# Reading a nanobody interface on MraZ, one mutation at a time

MraZ is a bacterial transcriptional regulator, best known for controlling a cluster of cell-division and cell-wall genes. The version here comes from Enterobacterales, and the sequence may be one domain of the protein. The binder is a nanobody, a single antibody domain that reaches its target mainly through three loops, CDR1, CDR2 and CDR3. Both the structures and the binding outcomes below are computed from models of the two proteins together, not measured, so whether any of these designs really binds is unknown.

Target, MraZ: MFRGATVVNLDSKGRLAVPTRYRDLLNEEMQGQMVCTIDLHQPCLLLYPLPEWEIIEQKLSRLSSMISAERRIQRLLLGHASECQMDGSGRLLIAATLRQHAGLSKEVMLVGQLNKFELWDEQTWYQQVKDDIDAQQSTQEPLSERLQDLSL

Starting nanobody: QVKLEESGGGSVQAGGSLRLSCAASGHPFRIIKAGWFRQVPGKEREGVARIITARGFIWYADSVRDRFTISQDNAKNTVYLQMNSLKLEDTAIYYCTLLVVDLDDPDKTYDVWGQGTQVTVSS

Predicted structure:
Amino acid sequence: MFRGATVVNLDSKGRLAVPTRYRDLLNEEMQGQMVCTIDLHQPCLLLYPLPEWEIIEQKLSRLSSMISAERRIQRLLLGHASECQMDGSGRLLIAATLRQHAGLSKEVMLVGQLNKFELWDEQTWYQQVKDDIDAQQSTQEPLSERLQDLSL
Amino acid sequence: QVKLEESGGGSVQAGGSLRLSCAASGHPFRIIKAGWFRQVPGKEREGVARIITARGFIWYADSVRDRFTISQDNAKNTVYLQMNSLKLEDTAIYYCTLLVVDLDDPDKTYDVWGQGTQVTVSS
Repeated sequence: MFRGATVVNLDSKGRLAVPTRYRDLLNEEMQGQMVCTIDLHQPCLLLYPLPEWEIIEQKLSRLSSMISAERRIQRLLLGHASECQMDGSGRLLIAATLRQHAGLSKEVMLVGQLNKFELWDEQTWYQQVKDDIDAQQSTQEPLSERLQDLSL
Repeated sequence: QVKLEESGGGSVQAGGSLRLSCAASGHPFRIIKAGWFRQVPGKEREGVARIITARGFIWYADSVRDRFTISQDNAKNTVYLQMNSLKLEDTAIYYCTLLVVDLDDPDKTYDVWGQGTQVTVSS
């Protein structure tokens, strides 16, 4: 389970170093194989270990390409999917088109999200957190059933 | 290689308006992210406004929301910051920054910073 946020830097070639706490797991269990794609809603990237991506692919394969909304989701997630392999130094190359899509500068936030990571421009991440805090303090959004039952 | 020329700064009375411009020129490029930062001497630089072009994502700092507007004219490779209802606390050096892609090497992206332009708001 991936969790927490860590600032990582992109080098001039678009590589980032995976935090050392994840490298053993990713190498031993997943052969360092990852898939990166865009998020459907937010200006960030989704970075899956290959086994987790394969679960997502199975879900996407059940959508109908004859239904406009389902075809669009396939184009966005599958069409932007880029395989990346962690190298011997623990680095991943993020494809240039993906870096451009998310506006990634040198400083990138790697955010653990259980079965995957999100990659954010660092400044955009802090802005998103601020907006989330403001939204959480607002009473305008109705809670989902799962949130109504959530005890913290 | 890409150069930024900032203009439109200066002095204005509180409640007034200024429009900052940031013109980019040089080796063939495309703008993929643009932003404005400001710095008061002795304080850390703070983000003011930004655009991520591919997502149509626009962000403003709370202190300037509803008063400032960022915009981009791709035909002129120019980014603007319209500053309305200026306050004393808006006095700062304003910096333009761009993330660009090199059109001769589309795998290459880099940040470029302007030299800064002074904005002074007086009562």

Residues are numbered sequentially along each chain. The site on MraZ is mostly polar. One helix offers A96, R99, Q100, H101 and A102, and runs into a loop of G103, L104 and S105. A second helix brings Q123, T124, Q127, Q128, K130, D131 and D134. D121 sits on a strand, and P43 on a separate loop. The surface therefore mixes acidic spots, glutamines and a few small greasy patches.

Each variant is made from the best design so far, the incumbent, and compared with it.

## 1. R55N + K108V

Flagging R55N + K108V: probably tighter than the incumbent, so both mutations are carried forward. R55, in the binder's CDR2, bonds to the backbone of the target's D39, H41 and Q42, and also touches P43 and H101. N55 keeps only a bond to the backbone of H101. In CDR3, K108 has no steady partner, while V108 rests against the target's K13. The contact count falls, so contacts alone don't explain the gain. One possibility is that short asparagine costs less to hold still than long, flexible arginine, but the two mutations are not separated.

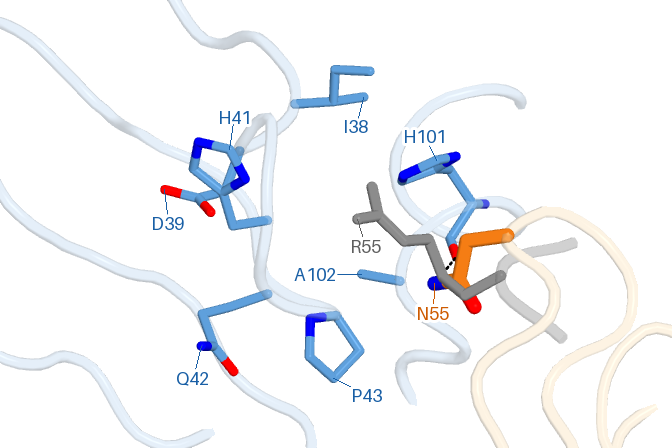
R55N in CDR2, with the old side chain gray, the new one orange and target residues I38, D39, H41, Q42, P43, H101 and A102 blue. Each close-up shows one of several predicted models, with close polar atoms joined by dashes; only those that persist from model to model count as bonds in the text.

## 2. R30L + R50T

Predicted affinity after R30L + R50T stands level with that of the incumbent, which stays in place. R30, in CDR1, bonds to the target's Q100, and L30 finds no steady partner. R50, in CDR2, forms a salt bridge with D121 and bonds to Q123, T124 and Q127, whereas T50 keeps only the Q127 bond. Losing so much at no predicted cost is surprising. N55 and F57 do pick up contacts with P43 and T124, which may compensate.

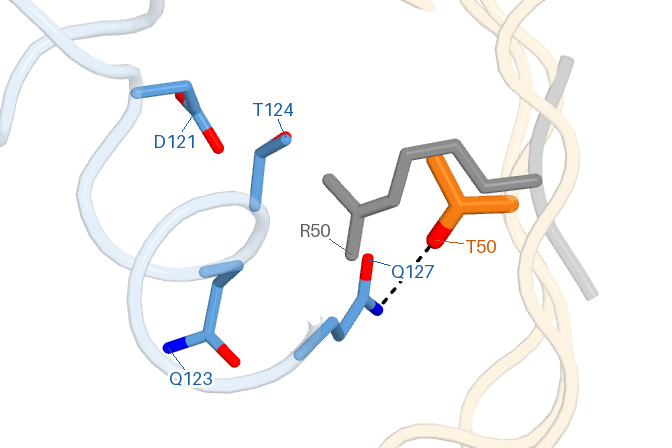
R50T in CDR2, near target residues D121, Q123, T124 and Q127.

## 3. D107E

D107E is likely a wash, and the incumbent stays. D107 sits in CDR3, where its backbone, not its side chain, bonds to the target's R99. E107 keeps that backbone bond. Glutamate carries the same negative charge on a slightly longer side chain, so a small effect is what simple chemistry would suggest.

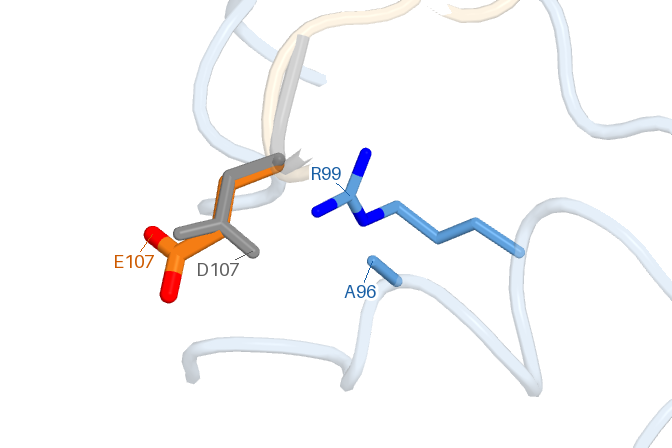
D107E in CDR3, near target residues A96 and R99.

## 4. P106L + D111E

Flagging P106L + D111E: probably looser than the incumbent, which is kept. Both positions are in CDR3. P106 only grazes the target's A96 and Q100, and L106 gains a backbone bond to Q100. D111 bonds to S105, but E111 makes no more than marginal contact there. The lost S105 bond is a plausible cost, since glutamate keeps the charge but changes the length. With both mutations present, neither can be blamed outright.

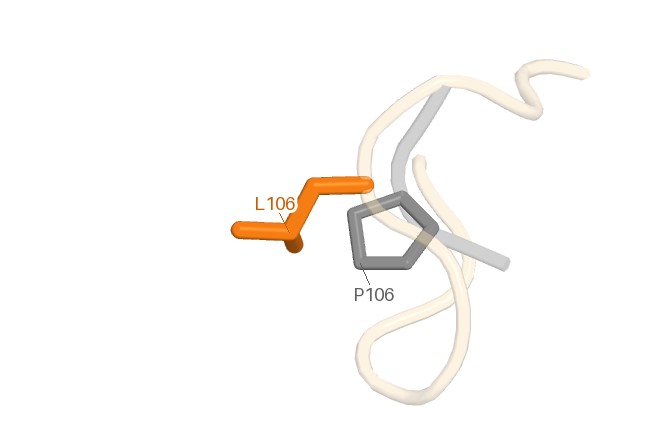
P106L in CDR3, with no target residue close enough to be drawn.

## 5. R30L + R50Y

Predicted affinity after R30L + R50Y stands far below that of the incumbent, which remains. L30 again gives up the bond to the target's Q100. At position 50, tyrosine still bonds to D121 and T124 and rests on Q123, but it has no positive charge for a salt bridge with D121. Charge can't be the whole story, because R30L + R50T loses the same salt bridge without a predicted penalty. Tyrosine's bulk may add to the problem.

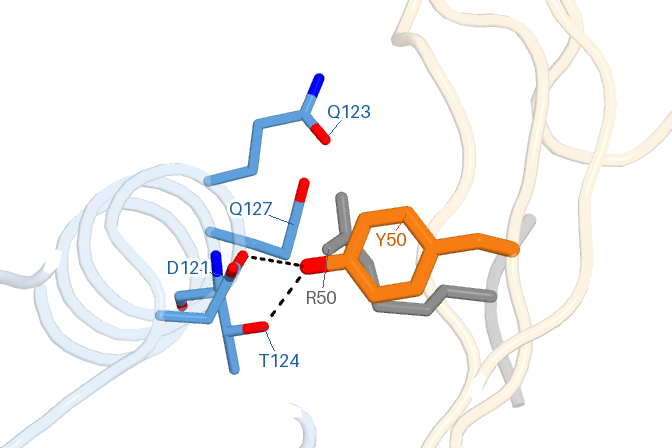
R50Y in CDR2, near target residues D121, Q123, T124 and Q127.

## 6. R30L + V101M

R30L + V101M is likely a large setback, and neither mutation is kept. L30 loses the Q100 bond as before. V101, in CDR3, lies against that same glutamine, and M101 still does. The listed contacts barely change at position 101, so they don't explain the size of the drop. R30L was tolerated beside R50T, which casts some suspicion on the longer methionine, but no variant tests V101M alone.

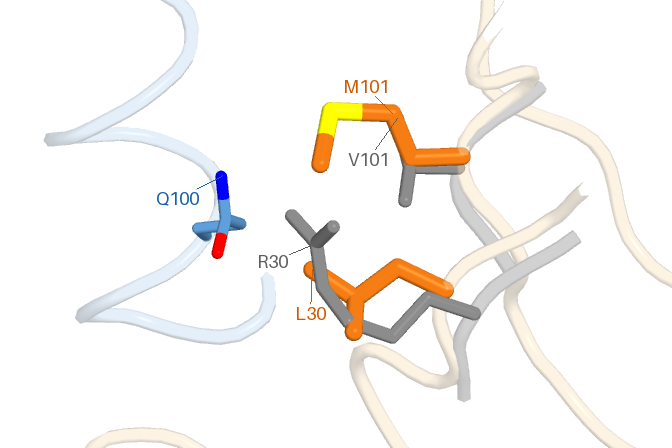
V101M and R30L, near target residue Q100.

## 7. D107E + D111S

Flagging D107E + D111S: probably looser than the incumbent, which holds. E107 keeps its backbone bond to the target's R99 and adds a salt bridge to it. S111, shorter than aspartate and uncharged, loses the bond to S105 and touches nothing steadily. Because D107E alone came out level, D111S, or its pairing with D107E, is the likelier source of the loss.

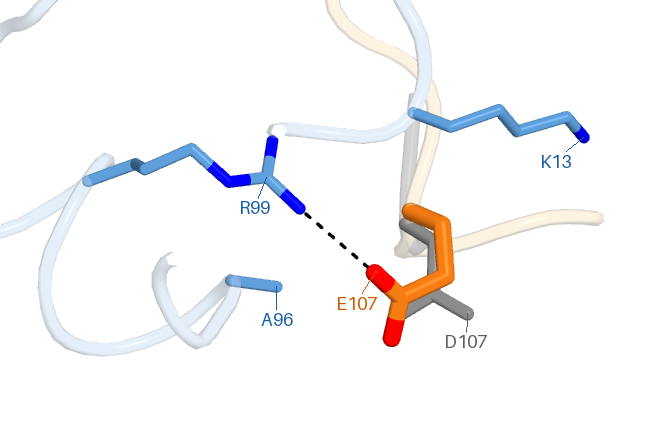
D107E in CDR3, near target residues K13, A96 and R99.

## 8. K33L + V108S

Predicted affinity after K33L + V108S stands far below that of the incumbent, so both are dropped. K33, in CDR1, forms a salt bridge with the target's D121, bonds to S105 and to the backbone of G103, and lies against G103. V108, in CDR3, rests on K13. With L33 and S108, the model no longer settles on a trustworthy arrangement. Leucine has no charge to offer D121, a likely reason for the failure, though V108S may contribute.

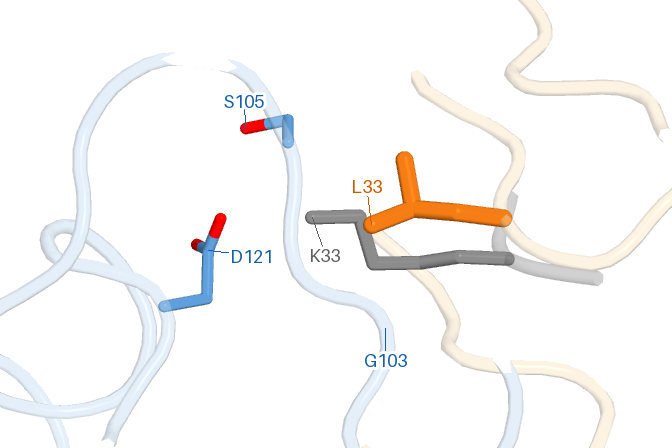
K33L in CDR1, near target residues G103, S105 and D121.

## 9. L99M + D105L

L99M + D105L is likely an improvement, and both mutations join the incumbent. Both are in CDR3. M99 covers the target's G103 just as L99 did. D105 has a salt bridge with K13, and L105 gives it up without finding a steady partner. Elsewhere, R50 now also touches Q127, N55 reaches P43 and F57 reaches T124, while D107 and D111 lose their bonds to R99 and S105. The fuller CDR2 contact may outweigh those losses, but the pair is never split.

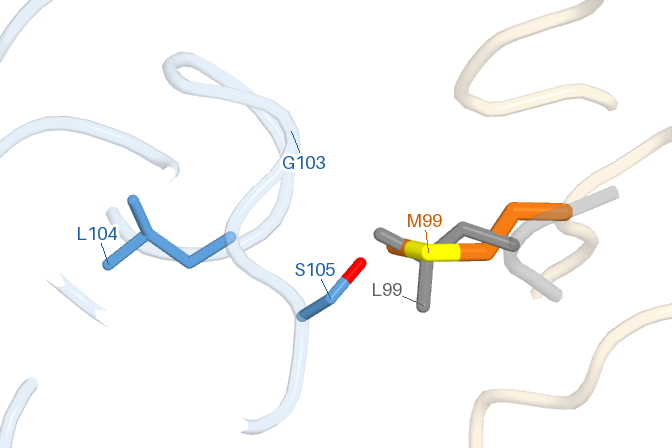
L99M in CDR3, near target residues G103, L104 and S105.

## 10. I52L + F57Y

Flagging I52L + F57Y: probably looser than the incumbent, which stays. Both residues are in CDR2. I52 nestles against the target's A102 and T124, and L52 makes only glancing contact there and with P43. Y57 keeps F57's contacts with P43 and T124. Leucine is as greasy as isoleucine but differently shaped, so a poorer fit at position 52 is a reasonable suspicion. N55 also loses H101, and M99 loses G103.

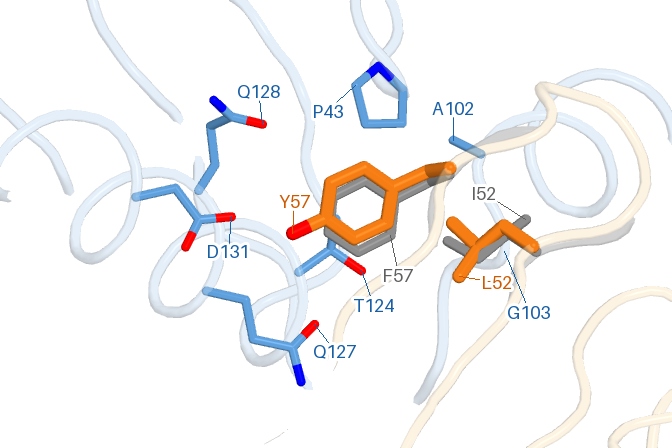
F57Y and I52L in CDR2, near target residues P43, A102, G103, T124, Q127, Q128 and D131.

## 11. I32L + F57I

Predicted affinity after I32L + F57I stands far below that of the incumbent, which is unchanged. I32, in CDR1, lies against the target's Q100, and F57 covers P43 and T124. With both replaced, the model gives no reliable placement. F57I removes an aromatic ring, whereas I32L swaps one greasy side chain for another of equal size. That makes F57I the natural suspect, but this variant can't prove it.

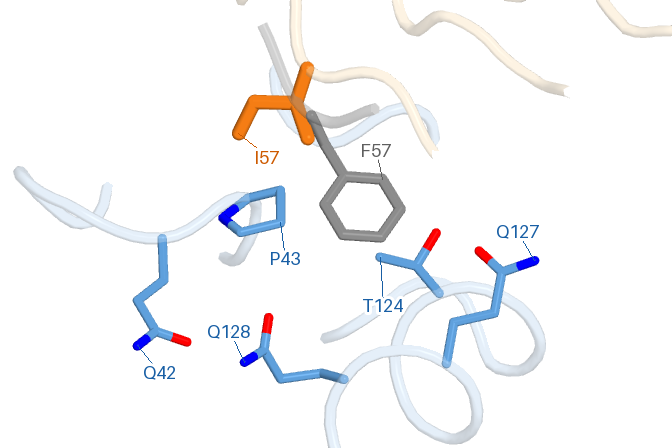
F57I in CDR2, near target residues Q42, P43, T124, Q127 and Q128.

## 12. F57Y

F57Y is likely a wash, and the incumbent stays. Tyrosine keeps the contacts with the target's P43 and T124 and adds a bond to Q127, with no predicted benefit. The aromatic ring is preserved, which probably explains the tolerance. The result also looks back to I52L + F57Y: the loss there more likely comes from I52L, or from the combination.

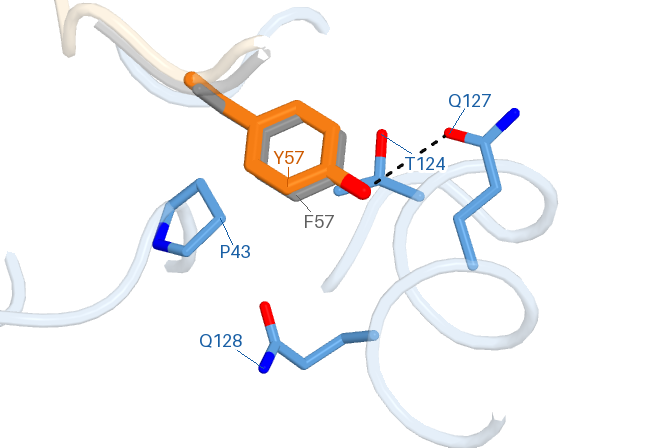
F57Y in CDR2, near target residues P43, T124, Q127 and Q128.

## 13. R50A

Flagging R50A: probably far looser than the incumbent, which keeps its arginine. R50 has its salt bridge with the target's D121, bonds to Q123, T124 and Q127, and lies along both glutamines. Alanine, small and uncharged, replaces none of this. K33 also loses its S105 bond, and R65 its salt bridge with D131. No other mutation clouds the picture, so in this background arginine itself appears to matter.

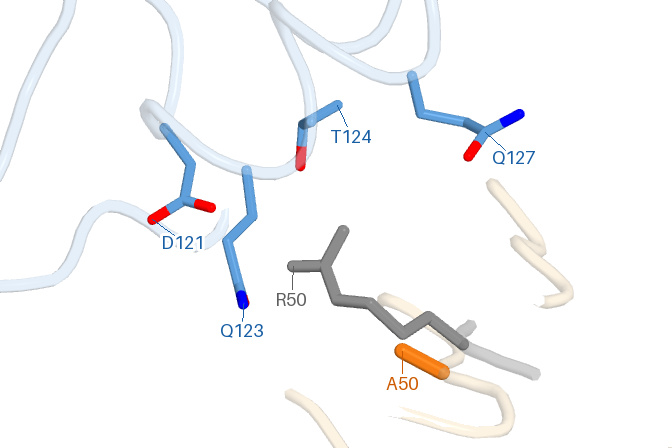
R50A in CDR2, near target residues D121, Q123, T124 and Q127.

## 14. I52Y + P106L

Predicted affinity after I52Y + P106L stands far below that of the incumbent, and neither is adopted. I52 sits against the target's A102 and T124, and P106 makes a backbone bond to Q100. With both changed, no dependable pose emerges. Tyrosine is much larger than isoleucine and may not fit the same space, but P106L could share the blame.

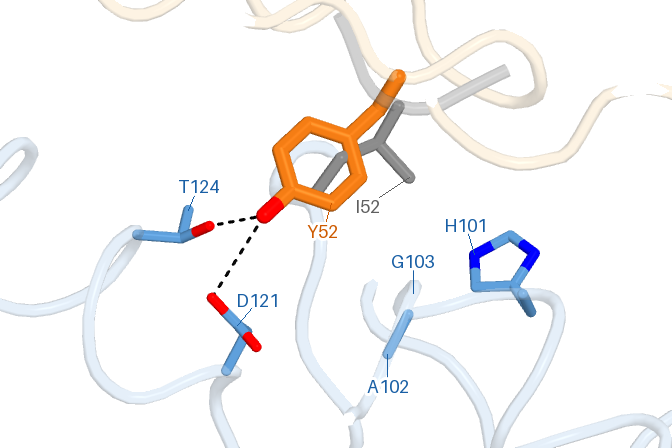
I52Y in CDR2, near target residues H101, A102, G103, D121 and T124.

## 15. T53P

T53P is likely an improvement, and it becomes part of the incumbent. T53 is in CDR2 but has no steady contact with the target, and neither does P53. The contacts therefore can't explain the gain. Proline restricts the backbone, so it may help hold the loop in a suitable shape.

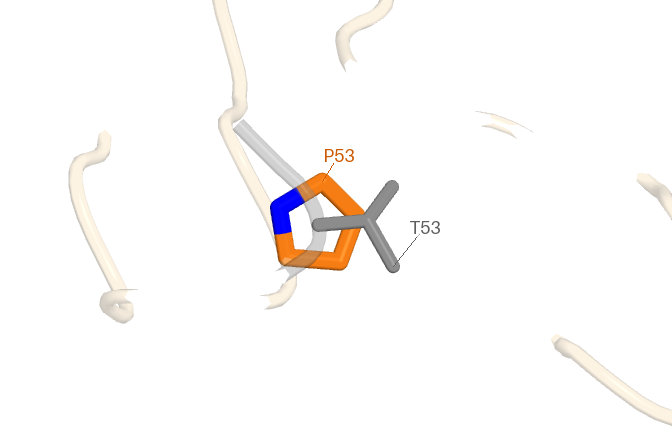
T53P in CDR2, with no target residue close enough to be drawn.

## 16. F57P

Flagging F57P: probably far looser than the incumbent, which is retained. F57 covers the target's P43 and T124, and with proline there the model loses any reliable placement. Proline has no aromatic ring to cover that patch, and its rigidity may also disturb the loop.

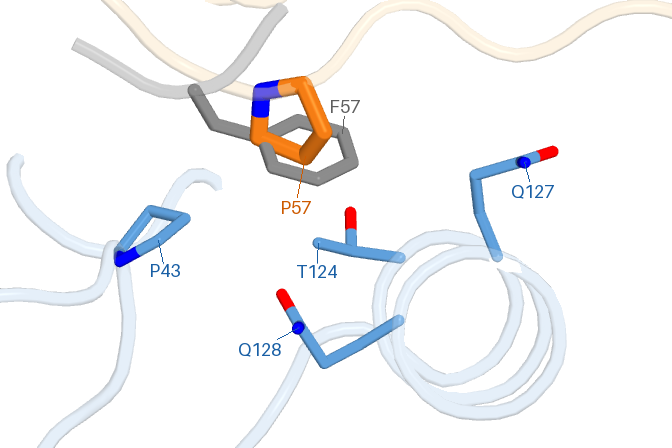
F57P in CDR2, near target residues P43, T124, Q127 and Q128.

## 17. R30Q + R50K

Predicted affinity after R30Q + R50K stands far below that of the incumbent, which remains. Q30 loses the bond to the target's Q100. K50 keeps a positive charge and bonds to T124 and Q127, yet loses the salt bridge with D121 and the contacts with Q123. Lysine is shorter than arginine and has a smaller charged group, so charge alone may not be enough here. R30Q could still contribute.

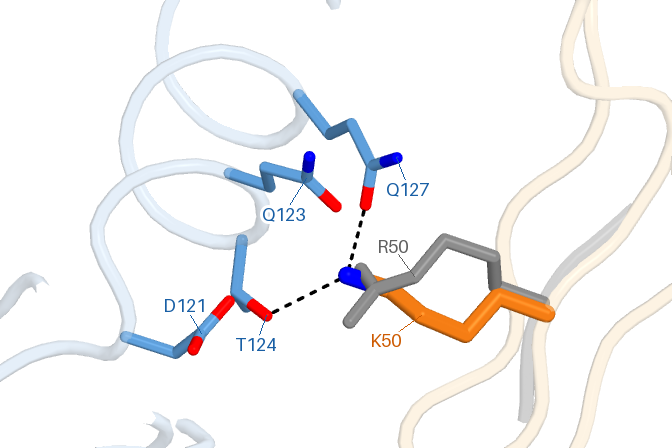
R50K in CDR2, near target residues D121, Q123, T124 and Q127.

## 18. R50Y + W59N

R50Y + W59N is likely a large setback, and the incumbent stands. Y50 bonds to the target's T124 and touches Q123, but loses the D121 salt bridge and the Q127 contacts. W59, also in CDR2, lies against Q127, and so does N59, though asparagine is far smaller. R65 loses its salt bridge with D131. The position 50 change fits the earlier pattern, while W59N is never tested alone.

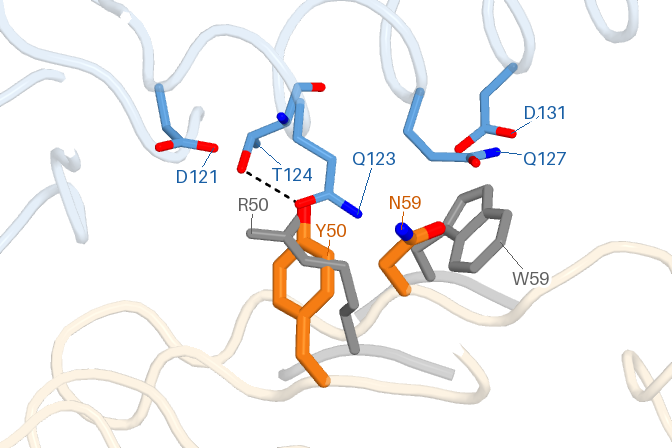
R50Y and W59N in CDR2, near target residues D121, Q123, T124, Q127 and D131.

## The final design

The best design is the one that reaches T53P. It carries R55N, K108V, L99M, D105L and T53P, and is predicted to bind far more tightly than the start.

Final nanobody: QVKLEESGGGSVQAGGSLRLSCAASGHPFRIIKAGWFRQVPGKEREGVARIIPANGFIWYADSVRDRFTISQDNAKNTVYLQMNSLKLEDTAIYYCTLMVVDLDLPDVTYDVWGQGTQVTVSS

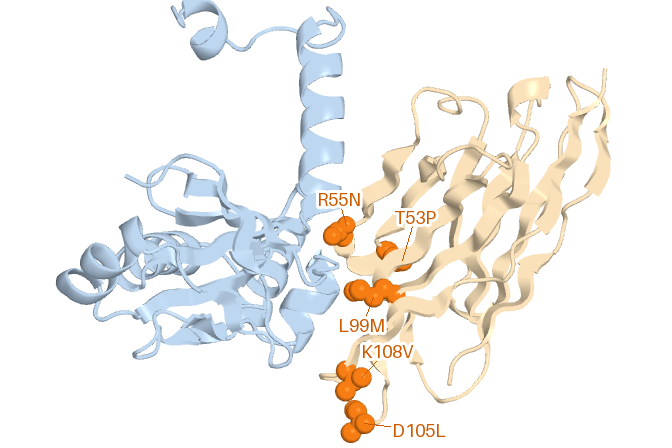
The whole final complex, with the target pale blue, the binder pale orange and the side chains that differ from the start shown as orange spheres.

## What this target wants from a binder

The predictions favor a positive charge facing the target's D121. Arginine at binder position 50 is the best-supported choice: alanine alone is far worse, and tyrosine and lysine fail in combinations. Threonine beside R30L is the exception, so the rule is strong but not absolute. K33 reaches the same aspartate, and its one replacement, leucine, fails alongside V108S.

Position 57 favors an aromatic side chain over P43 and T124. Phenylalanine and tyrosine are level, proline is far worse, and isoleucine fails in a pair. Position 52 seems to prefer isoleucine against A102 and T124, though both replacements were tested with partners.

In CDR3, D107E is harmless alone. Changes at D111 and P106 appear only in losing combinations, so leaving them alone is the cautious reading. R30 looks less critical, since losing its bond to Q100 was tolerated once.

The gains teach a subtler lesson. R55N, D105L and T53P add few or no direct contacts of their own, and the first two give some up, yet each belongs to a variant predicted to be better. The predictions favor keeping the charged and aromatic anchors, avoiding proline at position 57, and looking for improvements around the anchors instead of simply adding contacts.